# Side-chain changes in a minibinder against an AbiEi antitoxin C-terminal domain-containing protein

The target was an AbiEi antitoxin C-terminal domain-containing protein from the Microgenomates group.

Target sequence: MYRIDILLKQNRQLFHTADLSLLWGVTNNNTLYTTIKRYLNKGVLIPIHKGFYSTVPADQINPYNLMQGYLHRYCYISCETVLISHGVIFQKGNYITAVSQVSKKFTLANNDFFVRKLKDDHLYNDRGVVGNDGVMIAGLERAVADMLYYSPRYHFDNRKIINWKMVRKIQREVGYR

Starting binder sequence: SRSIRRLFFEMVYRINWLINANGGGSDADIRLAEAYIAAMRAILRSSRLSASDRRVARQALKFIERRYDRALRARR

Backbone model:
Amino acid sequence: MYRIDILLKQNRQLFHTADLSLLWGVTNNNTLYTTIKRYLNKGVLIPIHKGFYSTVPADQINPYNLMQGYLHRYCYISCETVLISHGVIFQKGNYITAVSQVSKKFTLANNDFFVRKLKDDHLYNDRGVVGNDGVMIAGLERAVADMLYYSPRYHFDNRKIINWKMVRKIQREVGYR
Amino acid sequence: SRSIRRLFFEMVYRINWLINANGGGSDADIRLAEAYIAAMRAILRSSRLSASDRRVARQALKFIERRYDRALRARR
């Protein structure tokens, strides 16, 4: 079986080193890294970050998927990004905002990311967080609850569309006060 | 302990990646995710953990089991 054929048959664009090991059935590290190096030299694989590769240029990839692969940690989109998308705030921030077990700001493929730390017992409570096309995203009321956890006096420009009863319910269920 | 919390963090990320990457995992990805979940269950049963660590670890396991089950249903 030719390893390039297996790689190019995948209906996916992003791979960690471990994904390639599993895909090719290669457990020997020397063989694995030699194959990866060869495909990097041929332009079949494009390096995104150490141990993280694509088969297409990074600017053609959903930045939310880039973020989670670069971060190498469970995360979900929340806070300002979600609030802007629902018309609750009107600020034009440049950051894609997310929540994870670490705090980090970085730029990748001309996208700026701002990741806020959330402790694990809140982070693992997925109330109001949904998956869509491999990306985890907070619904509006979860995003409001998250935002108030970080900034209790945060100003929402359009409060009318927020279901405040649901926000308070989510705050209690996640363990925010 | 912190080492158990860190281990479960890494496993949650890896499992979520295997089942959700670019619209779902291959059969091999799913089998590996299942093996990681089985390992998490075994660690939780056999490990001596503080009450706090056990609660967080159980929460992490429940979280990823729901994601795994959802991913399996989406494949059918």

All structures and shifts in binding described here were predicted by a computational model, and none was measured.

## Round 1: R66N

R66N, in binder helix 3, was predicted to be harmless but brought no gain. The shorter, neutral asparagine gave up the arginine's salt bridge to target D126. Binder R70 formed one with the same aspartate, which may have compensated. The starting design remained the baseline.

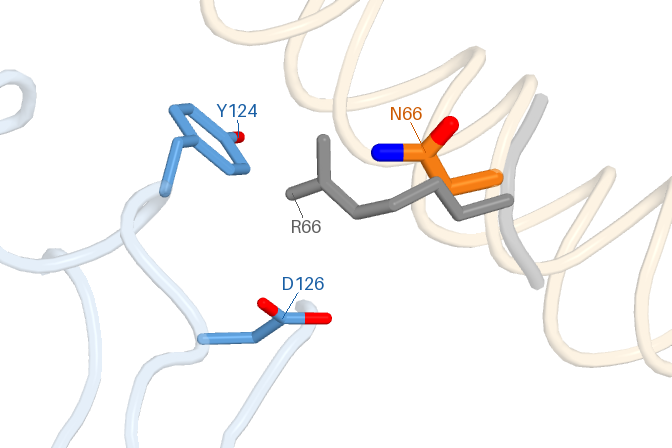
R66N near target Y124 and D126, with the old side chain in gray, the new one in orange and target residues in blue. Only one of the repeated predictions is pictured each time, with dashes for its possible hydrogen bonds; some don't hold up in repeat predictions, and the text doesn't count them.

## Round 2: W17R

With W17R in helix 1, predicted affinity was much higher. The tryptophan had rested against target L14, H16 and F52 and hydrogen-bonded to D19. Arginine traded these contacts for a salt bridge with D19, despite lying near the positive target R12.

The binder also shifted on the target: its R5 and R6 reached target Q101 and R73, respectively, while its V12, N22 and A28 lost contacts. The acidic D19 plausibly preferred a flexible cation to a bulky ring, although the new placement may have contributed too. This design became the baseline.

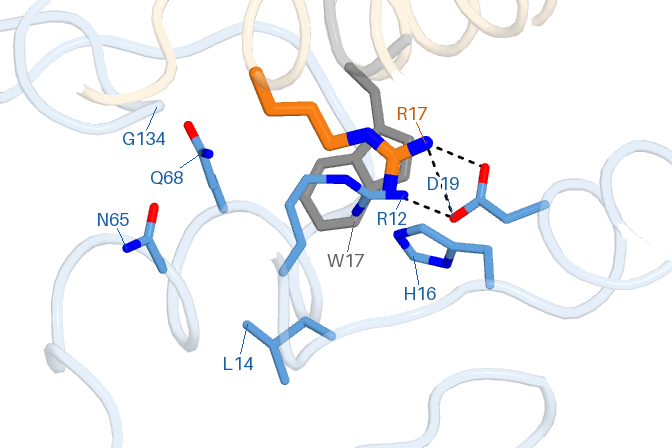
W17R among target R12, L14, H16, D19 and G134.

## Round 3: F9S + N20H

These two helix 1 changes together were computed to be favorable. Binder F9 had lain against target R73, Y74, Q101, L123 and Y124. Serine gave up that packing, kept the backbone-to-backbone hydrogen bond with Y74 and added a side-chain bond to the Y74 backbone. Binder H20 preserved the asparagine's backbone bonds to target D133 and G134, and its side chain touched G131 and M136 instead of G131 and G134.

A small hydroxyl may have suited the exposed target backbone, and the histidine ring the nonpolar methionine, but neither change was tested alone. Both entered the baseline.

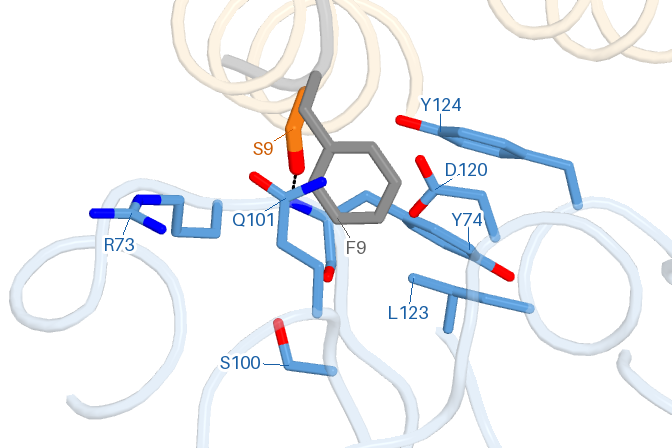
F9S beside target R73, Y74, Q101, L123 and Y124.

## Round 4: R2K + N22P

Predicted affinity was essentially unchanged by R2K + N22P, both in binder loops. Position 2 made no lasting contact as either arginine or lysine. N22 had only grazed target N11 and D133, and proline settled against D133 without evident benefit. The baseline was kept.

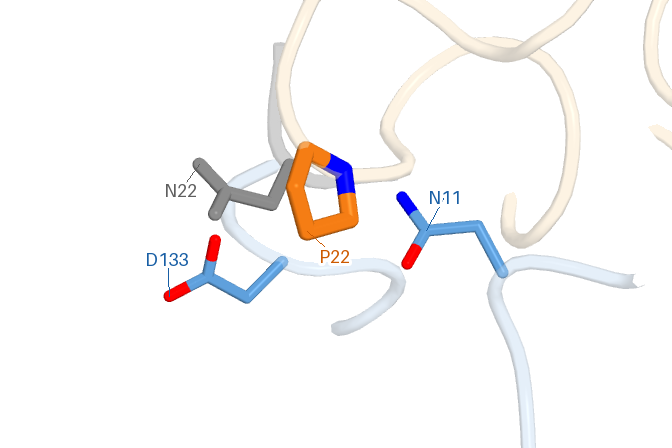
N22P near target N11 and D133.

## Round 5: N16V + F63M

This pair was computed to be neutral and was not adopted. In helix 1, valine kept the asparagine's contact with target M136 and added Y74, although binder H20 lost touch with M136. In helix 3, methionine covered the same target residues as phenylalanine, Y74, Y124 and D126, suggesting that this patch did not require an aromatic ring.

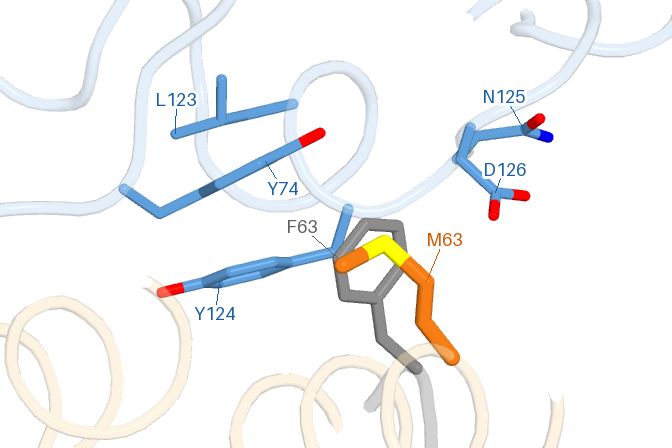
F63M against target Y74, Y124 and D126.

## Round 6: V12T + R67Q

V12T + R67Q was expected to bind about as well as the baseline, which stayed in place. The more polar threonine in helix 1 kept contact with target Y74 but not Y124. In helix 3, R67 had formed a salt bridge with target D126, leaned on M136 and hydrogen-bonded to the V129 backbone. Glutamine offered only a hydrogen bond to D126, but binder R66 took up a salt bridge there, possibly cushioning the loss.

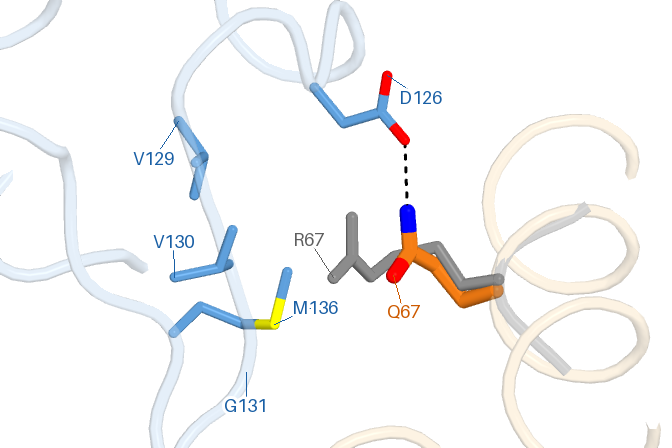
R67Q near target D126, V129 and M136.

## Round 7: R14Q + F63M

Combining R14Q with F63M was predicted to be harmless, with no advantage. Binder R14, in helix 1, had hydrogen-bonded to target H72, whereas glutamine merely brushed H16, D19 and H72. Methionine again reproduced the contacts of F63 with target Y74, Y124 and D126. The bond from position 14 appeared dispensable, and neither change was retained.

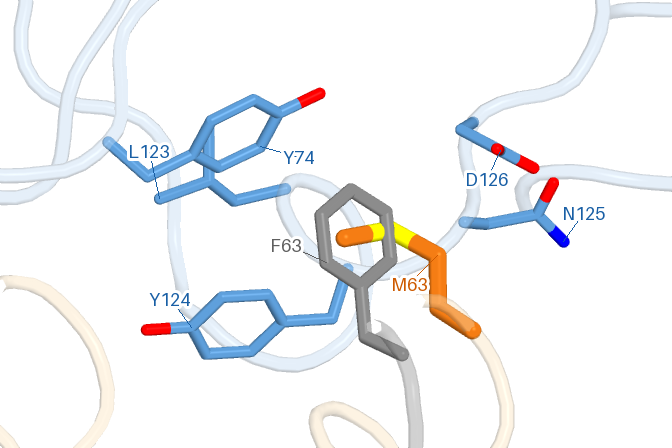
F63M alongside target Y74, Y124 and D126.

## Round 8: L32E + A42E

Two glutamates in helix 2, L32E + A42E, left predicted affinity about level. Position 32 moved from target L23 to L22, presumably using the nonpolar stem of the glutamate, and position 42 stayed clear of the target. The salt bridge between binder D29 and target R12 disappeared without a net penalty. The baseline was unchanged.

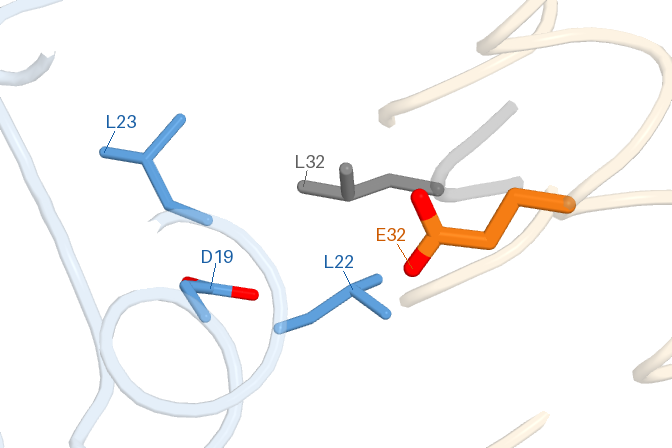
L32E near target D19, L22 and L23.

## Round 9: L32S + Y36P

L32S + Y36P, also in helix 2, was expected to be a weaker binder. L32 had touched target L23, while Y36 had lain against A18 and L22 and hydrogen-bonded to both the side chain and backbone of D19. Neither replacement held any persistent contact.

Losing this cover over the target helix probably mattered, and proline, which lacks a backbone NH, may also have distorted the binder helix. The two effects could not be separated, and the pair was discarded.

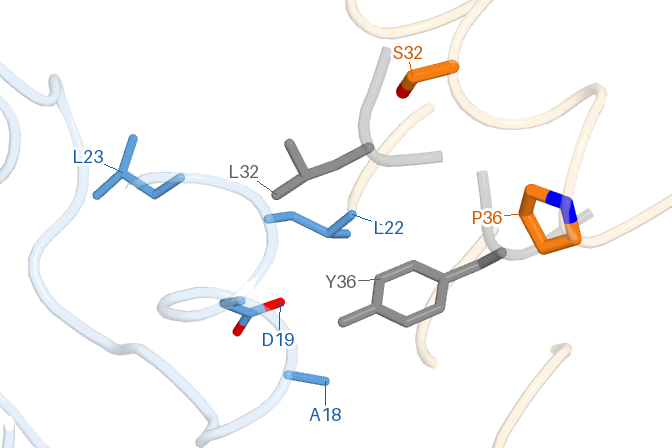
Y36P and L32S facing target A18, D19, L22 and L23.

## Round 10: E10D + R67L

Predicted affinity was far lower with E10D + R67L. In helix 1, the shorter aspartate scarcely reached target H72, against which E10 had rested. In helix 3, leucine kept the contact with target M136 but could not replace the arginine's bonds to D126 and the V129 backbone. Binder S9 also lost its hydrogen bonds to target Y74.

Since glutamine at position 67 had been tolerated while still bonding to D126, a polar partner for that aspartate may have been important. E10D and the disturbance around S9 could equally have been responsible. Neither change was kept.

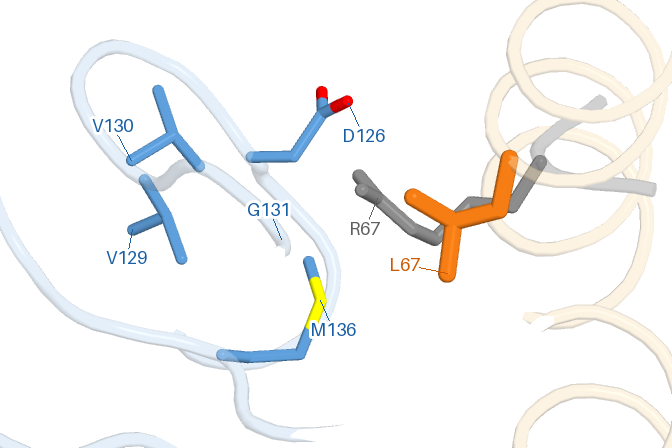
R67L near target D126, V129 and M136.

## Round 11: R67Q + R70G

Replacing these helix 3 arginines was computed to be neither favorable nor unfavorable. Both had formed salt bridges with target D126. G70 made no stable contact, but Q67 hydrogen-bonded to the aspartate, as in round 6. A neutral donor thus appeared sufficient at this site, although the baseline kept its arginines.

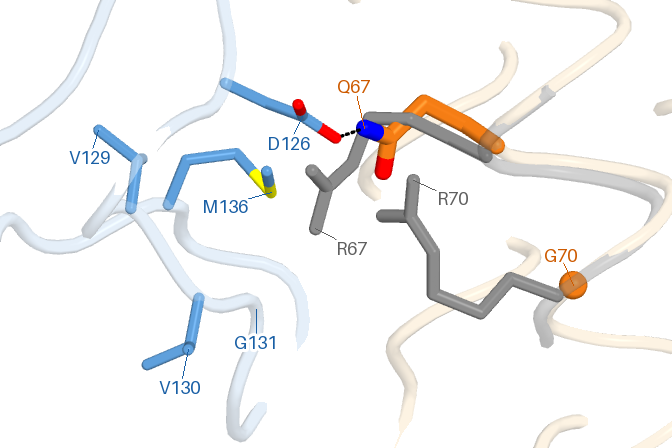
R67Q and R70G near target D126, V129 and M136.

## Round 12: D29W

D29W, in helix 2, was predicted to be harmful and was dropped. The aspartate's salt bridge with target R12 gave way to tryptophan packing against R12 and L23. Binder R17 and H20 lost contact with target G134 and G131, respectively, and binder R2 approached the similarly charged target K117. Because the salt bridge had vanished harmlessly in round 8, the bulky ring may have contributed by unsettling the neighboring interface.

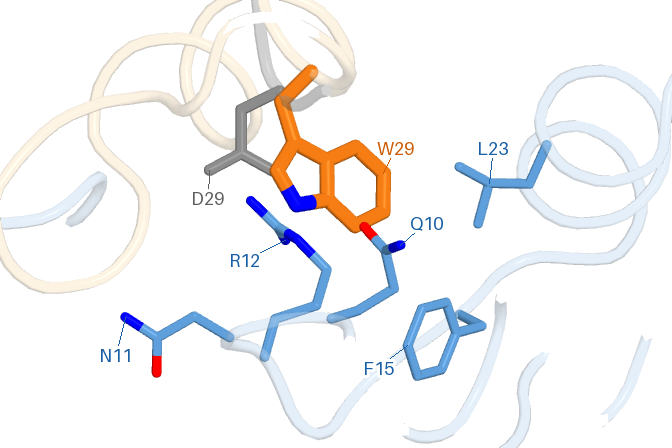
D29W beside target R12 and L23.

## Round 13: R14Q

On its own, R14Q made no appreciable difference to predicted affinity. The binder glutamine hydrogen-bonded to target D19 in place of H72, and binder E10 picked up a bond to H72. Nearby polar groups seemed able to exchange partners, consistent with round 7. The baseline retained R14.

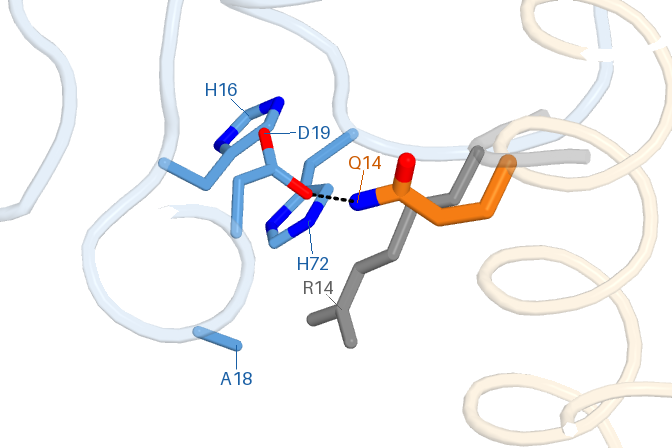
R14Q among target H16, A18, D19 and H72.

## Round 14: N16V

N16V alone was predicted to be harmless rather than helpful. As in round 5, valine touched target Y74 as well as M136, and binder Y13 also reached Y74. The contacts did not explain why this extra packing brought no gain. N16 stayed in the baseline.

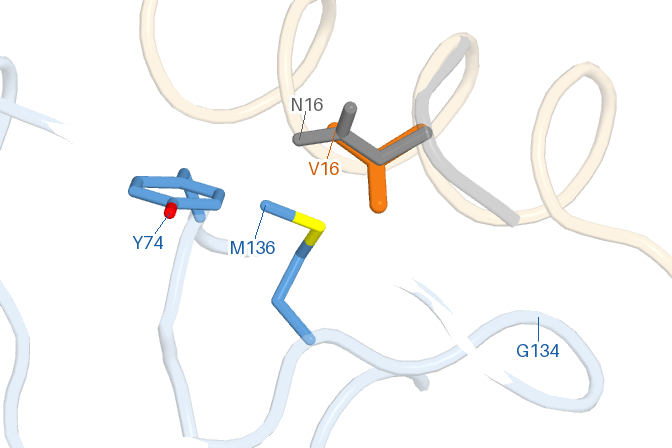
N16V near target Y74, G134 and M136.

## Round 15: R6H + R17K

The helix 1 pair R6H + R17K was expected to be neither a stronger nor a weaker binder. Histidine kept the contact with target R73 while removing the close approach of two positive charges. Lysine preserved the salt bridge with target D19, but lost G134 and lay near R12. This supported the inference that position 17 needed a positive charge more than arginine specifically. The pair was not carried forward.

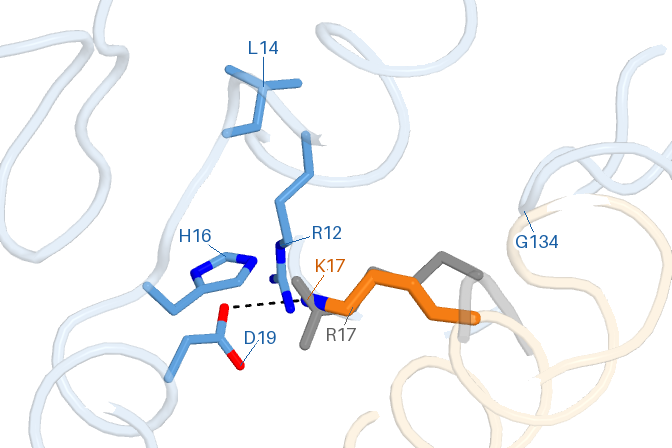
R17K near target R12, D19 and G134.

## Round 16: L32M + F63L

L32M + F63L was computed to be roughly equivalent to the baseline and did not replace it. In helix 2, the longer methionine reached target D19 and L22 in addition to L23. In helix 3, leucine kept target Y124 and D126 but lost Y74. Both positions seemed to accommodate alternative hydrophobic shapes.

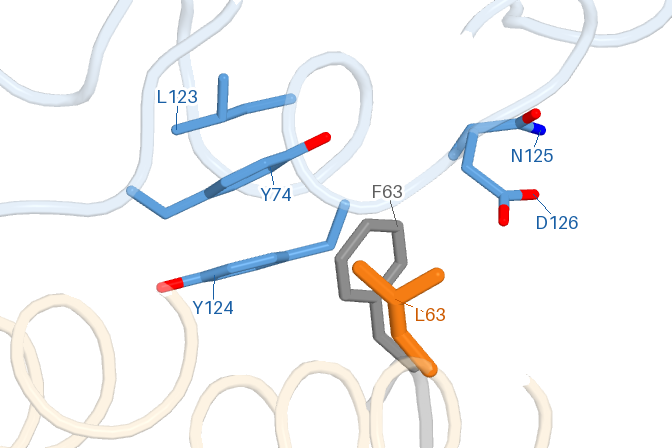
F63L near target Y74, Y124 and D126.

## Final design and interface preferences

The best design was the baseline from round 3, carrying F9S + W17R + N20H. Its predicted affinity was far higher than that of the starting design, and its interface was modelled with confidence.

Final binder sequence: SRSIRRLFSEMVYRINRLIHANGGGSDADIRLAEAYIAAMRAILRSSRLSASDRRVARQALKFIERRYDRALRARR

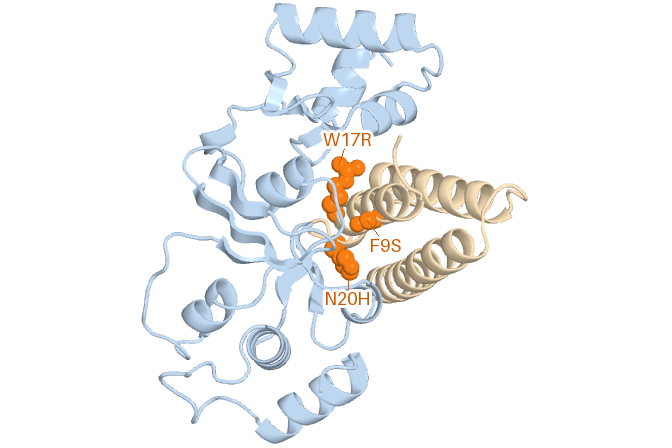
The final complex, with the target in pale blue, the binder in pale orange and side chains differing from the start as orange spheres.

Along binder helix 1, the predictions favored a long cation at position 17 facing target D19. They also favored, as a pair, serine at 9 against the target Y74 backbone and histidine at 20 near G131 and M136. Binder Y13, lying across target H16, Q68, G69, H72 and R73, and binder R5, paired with target D120, also carried the interface but were never varied.

In helix 2, the favored arrangement kept aspartate at 29 near target R12, a side chain at 32 long enough to reach L22 or L23, and tyrosine at 36 over A18, D19 and L22. In helix 3, phenylalanine, methionine or leucine served at 63 against target Y124, and arginine or glutamine at 67 supplied a hydrogen-bond donor for D126.

The predictions argued against tryptophan at binder positions 17 and 29, against L32S + Y36P and, most strongly, against E10D + R67L. Overall, they favored meeting the target's aspartates and exposed backbone with polar partners while keeping its nonpolar patches covered.